The target is a DUF2073 domain-containing protein from Acidianus: MKEEIFLARDKCDLKTKMRECELIDLDKIYGLQETKHADLLLNCGELVIIIEETSTMRSADVTQIISTIDNLMKDKEKYGIRTDPKKYIGIVHSNSRVDSIGIKFLHSKTKGKMILNIANCCDDLPKKIRKYFSK

The starting design is an 89-residue minibinder: NIQDELVDEAEELAEQFEEVLEELDDEDAEEWFDENSHKMANLLVDIRDAEDEEEREEYIDALRELFEKFKRVLKILRRRLRRLRRRRR

Predicted starting complex, target first:
Amino acid sequence: MKEEIFLARDKCDLKTKMRECELIDLDKIYGLQETKHADLLLNCGELVIIIEETSTMRSADVTQIISTIDNLMKDKEKYGIRTDPKKYIGIVHSNSRVDSIGIKFLHSKTKGKMILNIANCCDDLPKKIRKYFSK
Amino acid sequence: NIQDELVDEAEELAEQFEEVLEELDDEDAEEWFDENSHKMANLLVDIRDAEDEEEREEYIDALRELFEKFKRVLKILRRRLRRLRRRRR
């Protein structure tokens, strides 16, 4: 049950492709809270990635990623983060177009260590994450 | 600054394409925009993240060339939209 749910939300199989990291379903952290949040957390120690999986990018999706990262920075223990990450990456994974909302997202005003990106397919997603490992 | 200008132009072009595609049912245009909007976004990220000024300038040149392609395709699509509107009348 737990692994099947993770596979459904982890449609790019990040659990296998990013084995050096811990993949967390954010529904498990937020539970029944009404707070809107992104879909997935990938904890790579010095790098923490928040992922929103969507077929169509909307303003709410953009807001959810940024607010999820902000909340995580304020309360790392809640999310199982026991390190002091150097970077927090917010990625929208959308297999559709990048419209004006997506462009606005990429250049949103962000605090400190937050970096934003968009991935267009399941091959692109781990590739973009790995670029930040060497930075 | 140049980054802000490039972002503004990209946002404007994307908005114009979105508006045309809402009315014009054109599968080829939809596919073109899907692919090239990601190319545009990737170039904007590459420009943001570039550490070497020469590399950054190459990305800027590529993005400006892509902007011109967007403008050319929009011109074609707007002609098709005007023809469609005449047929509806």
């Amino acid at each position: 049950m737990k692994e099947e749910i993770f596979l459904a939300r982890d449609k790019c199989d990040l659990k296998t492709k990013m084995r050096e990291c811990e993949l967390i379903d954010l529904d498990k952290i937020y539970g029944l809270q009404e707070t809107k949040h992104a879909d997935l957390l990938l904890n790579c120690g010095e790098l923490v990635i928040i992922i929103e999986e969507t077929s169509t990018m909307r303003s709410a999706d953009v807001t959810q990623i940024i607010s999820t990262i902000d909340n995580l920075m304020k309360d790392k223990e809640k999310y199982g983060i026991r390190t002091d990450p150097k970077k927090y990456i917010g990625i929208v994974h959308s297999n559709s177009r990048v419209d004006s909302i997506g462009i606005k997202f990429l250049h949103s005003k962000t605090k400190g260590k937050m970096i934003l990106n968009i991935a267009n397919c399941c091959d692109d997603l781990p590739k973009k994450i790995r670029k930040y490992f060497s930075k | 600054n140049i980054q802000d200008e490039l972002v503004d132009e990209a946002e404007e072009l994307a908005e114009q394409f979105e508006e045309v595609l809402e009315e014009l049912d054109d599968e080829d245009a939809e596919e073109w925009f899907d692919e090239n909007s990601h190319k545009m976004a990737n170039l904007l990220v590459d420009i943001r993240d570039a550490e070497d000024e020469e590399e950054r300038e190459e990305y800027i040149d590529a993005l400006r060339e892509l902007f011109e392609k967007f403008k050319r395709v929009l011109k074609i699509l707007r002609r098709r939209l005007r023809r469609l509107r005449r047929r509806r009348r």

The site centres on target loop S96–D99, the helix that follows through H107, and a nearby strand around L116–I118. Binder helix 1 lies along the target helix, while binder helix 2 reaches from the loop to the strand. Structures and outcomes alike come from computation, not experiment.

## Variant 1: A14N, H38S

Binder A14 rests against target D99 and S100; binder H38 hydrogen-bonds to the target S96 backbone and touches V98 and N120. As a result of these substitutions, predicted affinity falls, and the starting design remains the running best. No reliable complex emerges, so crowding at 14 and lost reach at 38 are only possibilities.

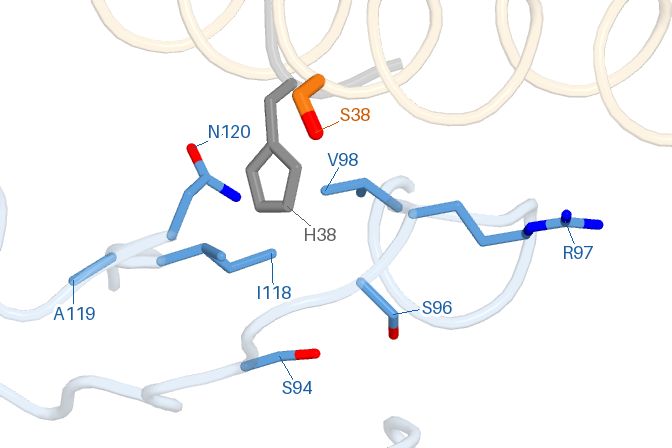
H38S, with the old side chain gray, the new one orange, and target residues including S96, V98 and N120 blue. In every panel, a dashed line is a polar contact in that particular model; the text follows the consensus of the predictions, so the two can differ.

## Variant 2: E11D, L44F

Binder E11, in helix 1, touches target S100; binder L44, in helix 2, grazes target I103 and H107. Together the changes decrease predicted affinity. The binder's placement is uncertain, leaving no contacts to explain the loss.

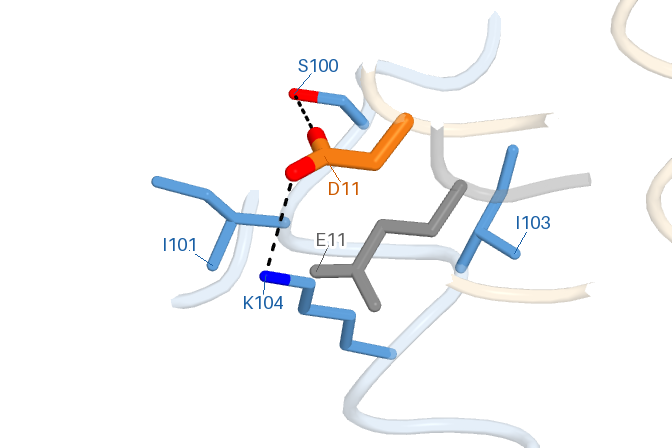
E11D beside target S100, I101, I103 and K104.

## Variant 3: S37W, N42V

In binder helix 2, S37 hydrogen-bonds to the target V98 backbone and N42 to target K128. The predicted consequence for complex formation is a loss. No dependable pose results, but valine cannot make a side-chain hydrogen bond, and tryptophan may be too bulky beside the loop.

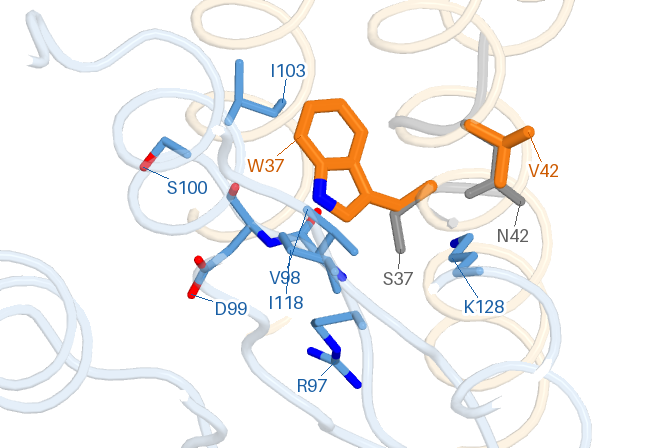
S37W and N42V laid onto the earlier design's pose, near target V98, I118 and K128.

## Variant 4: E11N, L44S

Binder E11, against target S100, and binder L44, skimming target I103 and H107, both become smaller, neutral polar residues. The modelled interaction suffers. The complex is too uncertain to read, though serine may remove hydrophobic packing that supports helix 2.

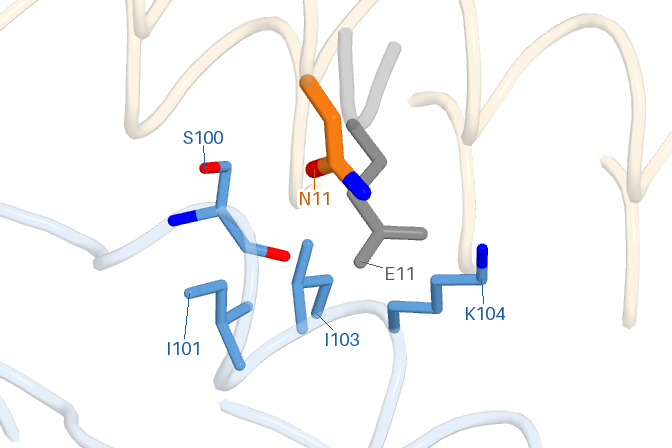
E11N with target S100, I101, I103 and K104.

## Variant 5: E15D, L44Q

Both binder residues make only glancing contact, E15 with target S100 and L44 with target I103 and H107. The pair weakens predicted binding and gives no trustworthy pose. Three different replacements of L44 now accompany losses, suggesting a structural role, although none is tested alone.

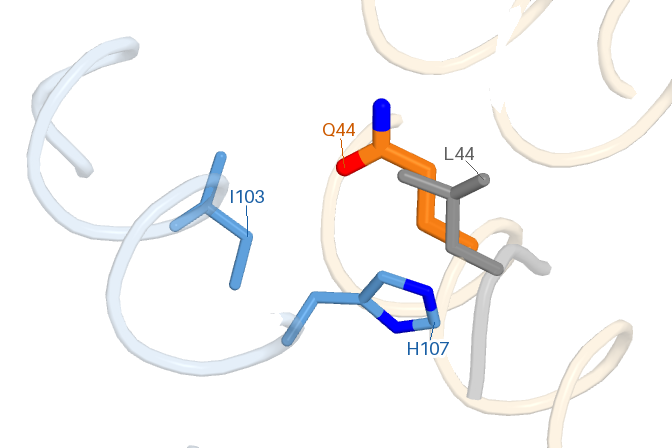
L44Q near target I103 and H107.

## Variant 6: Q3L, E15K

In binder helix 1, Q3 hydrogen-bonds to target H107 and E15 brushes target S100. Introduced together, these substitutions are a large improvement for predicted binding, and both carry forward in the running best.

Binder L3 now lies against target H107, while K15 still only brushes target S100. Binder D4 takes up a hydrogen bond to target H107, E30 gains a backbone hydrogen bond with target R97, and N42 meets target I118. Binder E18 loses its close like-charge approach to target D99, and binder V45 loosens its packing. Leucine may suit the histidine ring, and lysine may ease repulsion between this acidic helix and target D99; their contributions cannot be separated.

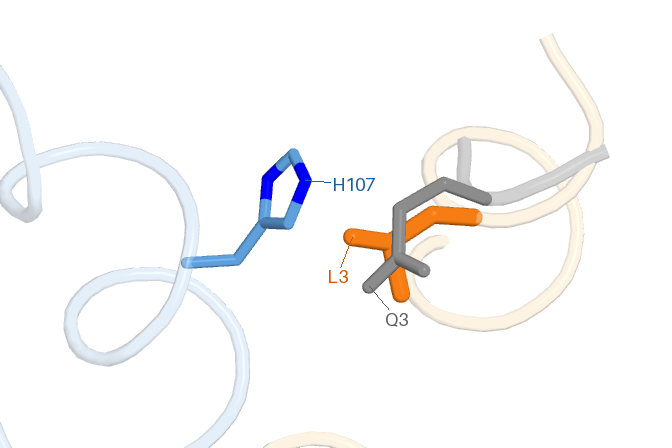
Q3L beside target H107.

## Variant 7: E30D, F33N

Both helix 2 residues engage target R97, E30 through a salt bridge and a backbone hydrogen bond, F33 through packing. With these substitutions, predicted affinity drops sharply. Binder D30 makes no stable contact, N33 hardly reaches target R97, and binder D34 loses its salt bridge too. The shorter side chains probably dismantle the cradle around the arginine.

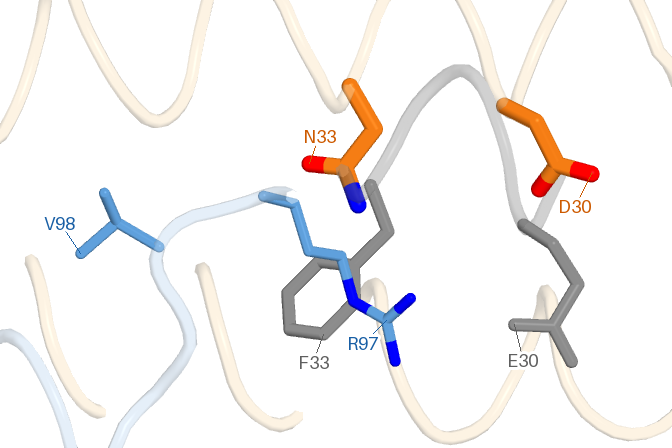
F33N and E30D with target R97 and V98.

## Variant 8: D4Q, A10E

Binder D4 hydrogen-bonds to target H107, and binder A10 lightly touches target I103. The changes greatly decrease predicted affinity. No pose is reliable; placing a charge beside a hydrophobic isoleucine is one plausible cost.

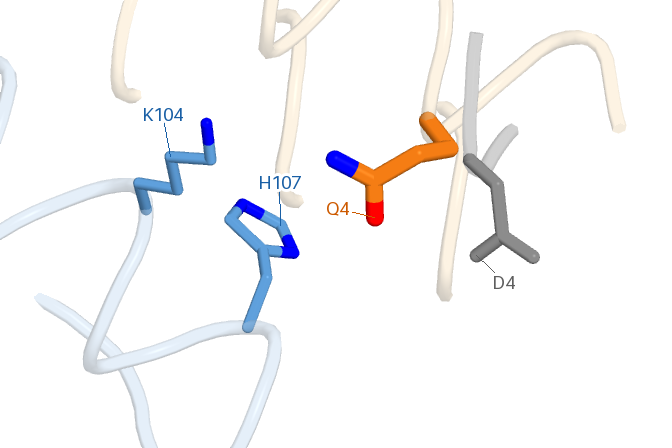
D4Q near target K104 and H107.

## Variant 9: E11Q, E18S

Binder E11 contacts target S100 and K104. Binder E18 sits against target D99 and hydrogen-bonds to both the backbone and side chain of target S100. The predicted interaction suffers.

Binder Q11 adds a hydrogen bond to the target S100 backbone and contact with I103, but binder S18 loses both of glutamate's hydrogen bonds. A carboxylate suits the exposed backbone amides at the start of a helix, so its removal likely outweighs the gains.

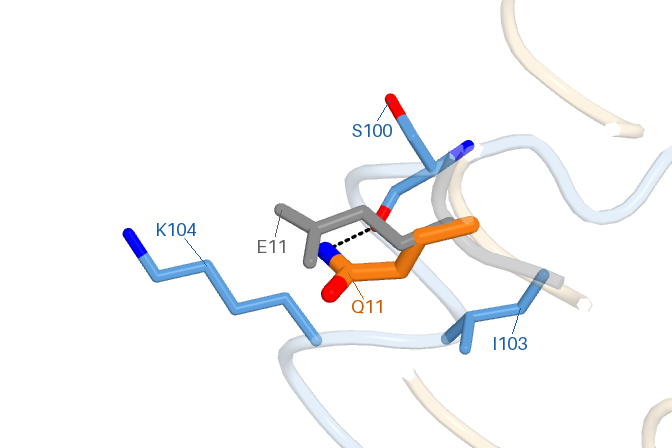
E11Q with target S100, I103 and K104.

## Variant 10: E18H, F33L

Binder E18 holds target S100 by hydrogen bonds, and binder F33 lies against target R97. The substitutions strongly weaken predicted binding. Binder H18 bonds to target R97 instead, and L33 keeps contact with that arginine. Losing the anchor on target S100 probably matters, and leucine may be a poor stand-in for a flat aromatic face.

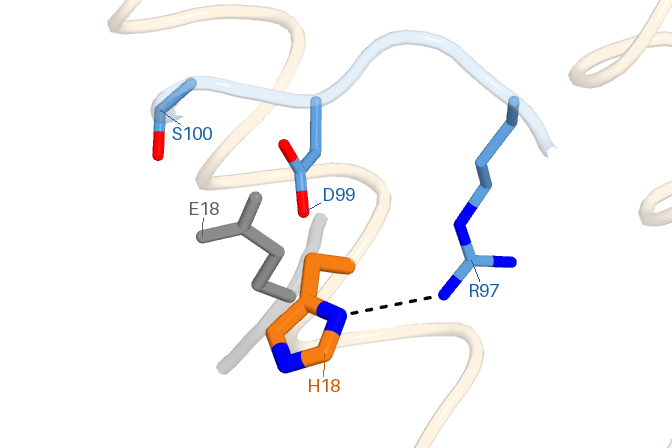
E18H among target R97, D99 and S100.

## Variant 11: E18D, R48Y

Binder E18 bonds to target S100, while R48, in binder helix 2, hydrogen-bonds to target T110 and the backbones of L106 and L116. This pair is a major setback for predicted binding. The pose is unresolved, but aspartate may fall short, and tyrosine cannot match arginine's several hydrogen-bond donors.

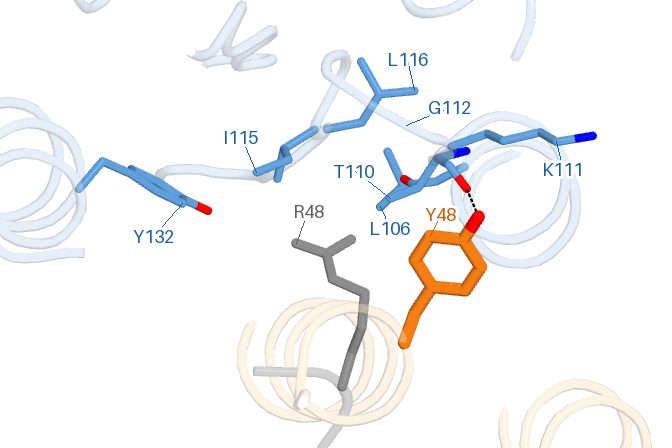
R48Y near target L106, T110, L116 and Y132.

## Variant 12: F33Y, V45A

Binder F33 leans on target R97, and binder V45 only skims target L106 and N117. As a result of the changes, much predicted affinity is lost. Without a credible complex, the effects of the added hydroxyl and the trimmed valine remain unexplained.

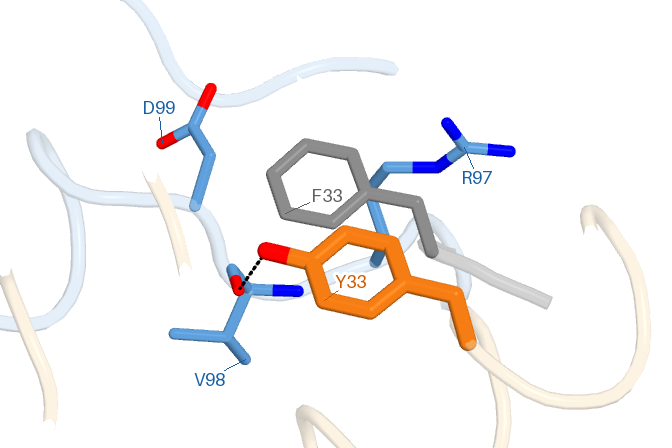
F33Y beside target R97, V98 and D99.

## Variant 13: E11F, F70T

Binder E11 touches target S100 and K104; F70, in binder helix 3, has no lasting target contact. The changes increase predicted affinity, and both join the running best.

Binder F11 keeps glutamate's packing partners and adds target I101, although binder R48 loses its bond to the target L106 backbone. Covering the hydrophobic isoleucine with a ring is a likely benefit. Binder T70 makes no stable contact either, but an indirect contribution cannot be excluded.

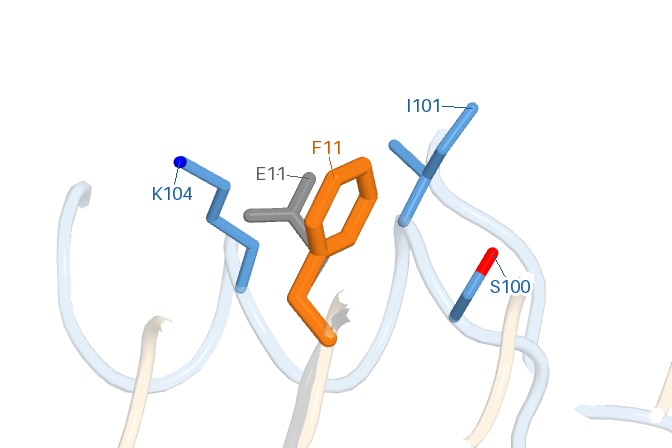
E11F with target S100, I101 and K104.

## Variant 14: A41W, R48V

Binder A41 sits against target V98, and binder R48 bonds to target T110 and the L116 backbone. The computed consequence for complex formation is a large loss. No convincing pose remains. Valine cannot supply arginine's hydrogen bonds, and tryptophan may overfill the space at 41.

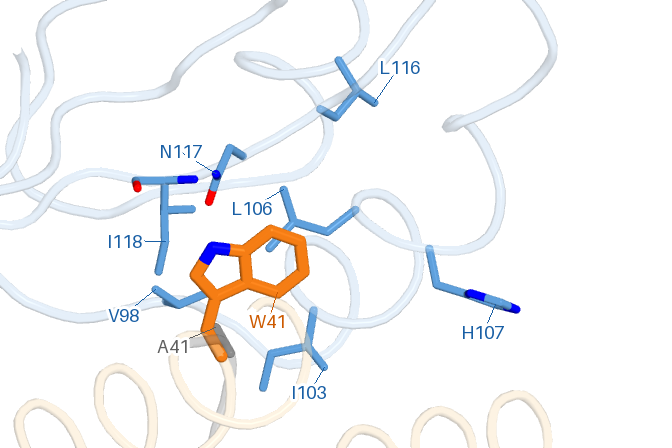
A41W laid onto the earlier design's pose, among target V98, I103, L106 and I118.

## Variant 15: D34S, A41M

Binder D34 touches target S96 and forms a salt bridge with R97; binder A41 contacts target V98. The modelled interaction suffers.

Binder S34 bonds to the target S96 and R97 backbones, M41 reaches target I103, L106, H107 and I118, and binder D46 pairs with target K131. These additions apparently fail to repay the weaker hold on target R97, which loses the salt bridge, its backbone bond with binder E30 and its contact with binder H38.

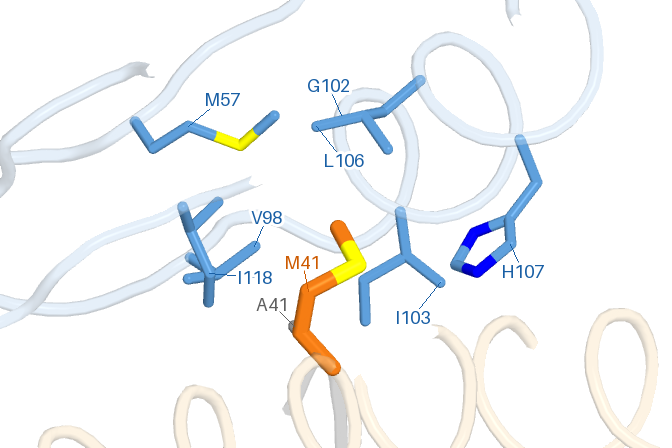
A41M among target V98, I103, L106, H107 and I118.

## Variant 16: F11H, N42D

Binder F11 covers target S100, I101 and K104; binder N42 touches target I118 and hydrogen-bonds to K128. The pair greatly weakens predicted binding.

Binder H11 bonds to the target S100 backbone but leaves I101, while binder D42 forms a salt bridge with target K128. Binder S37 and H38 lose some packing on the loop. The new polar contacts probably cannot offset the lost hydrophobic cover, and a charge beside target I118 may be costly.

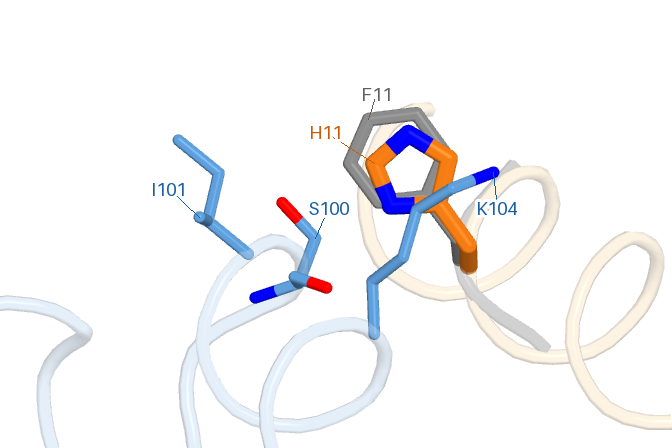
F11H beside target S100, I101 and K104.

## Final design

The overall best carries Q3L, E11F, E15K and F70T. It has a confidently modelled interface and is predicted to bind far better than the start.

Final sequence: NILDELVDEAFELAKQFEEVLEELDDEDAEEWFDENSHKMANLLVDIRDAEDEEEREEYIDALRELFEKTKRVLKILRRRLRRLRRRRR

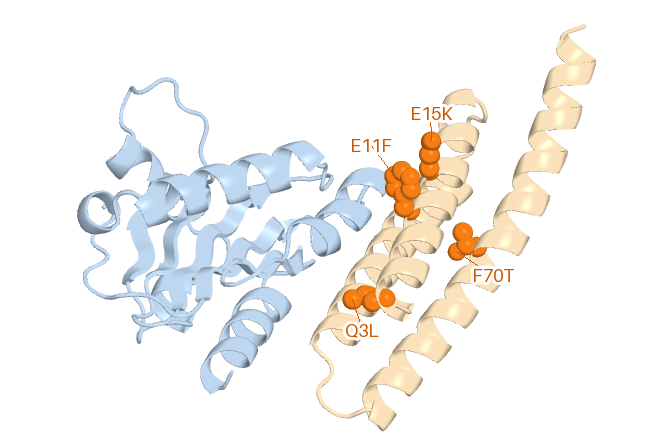
The final complex, with the target pale blue, the binder pale orange and side chains that differ from the start as orange spheres.

## What the target wants

Every variant pairs two substitutions, so preferences at single positions are inferences. Along binder helix 1, the predictions favor leucine at 3 and aspartate at 4 against target H107, phenylalanine at 11 over target I101, lysine at 15, and a glutamate at 18 long enough to hydrogen-bond to target S100.

Along helix 2, they favor binder E30, F33 and D34 surrounding target R97 with two acids and an aromatic ring. Binder S37 and H38 hydrogen-bond to the loop backbone, a small A41 fits against target V98, a neutral N42 bonds to target K128, and R48 donates hydrogen bonds to target T110 and the L116 backbone.

The predictions disfavor variants that shorten the acids at binder 18, 30 or 34, replace F33, L44 or R48, add bulk at 37 or 41, or put an acid at 10 or 42. Extra contacts elsewhere do not appear to compensate for a looser grip on target R97 or S100.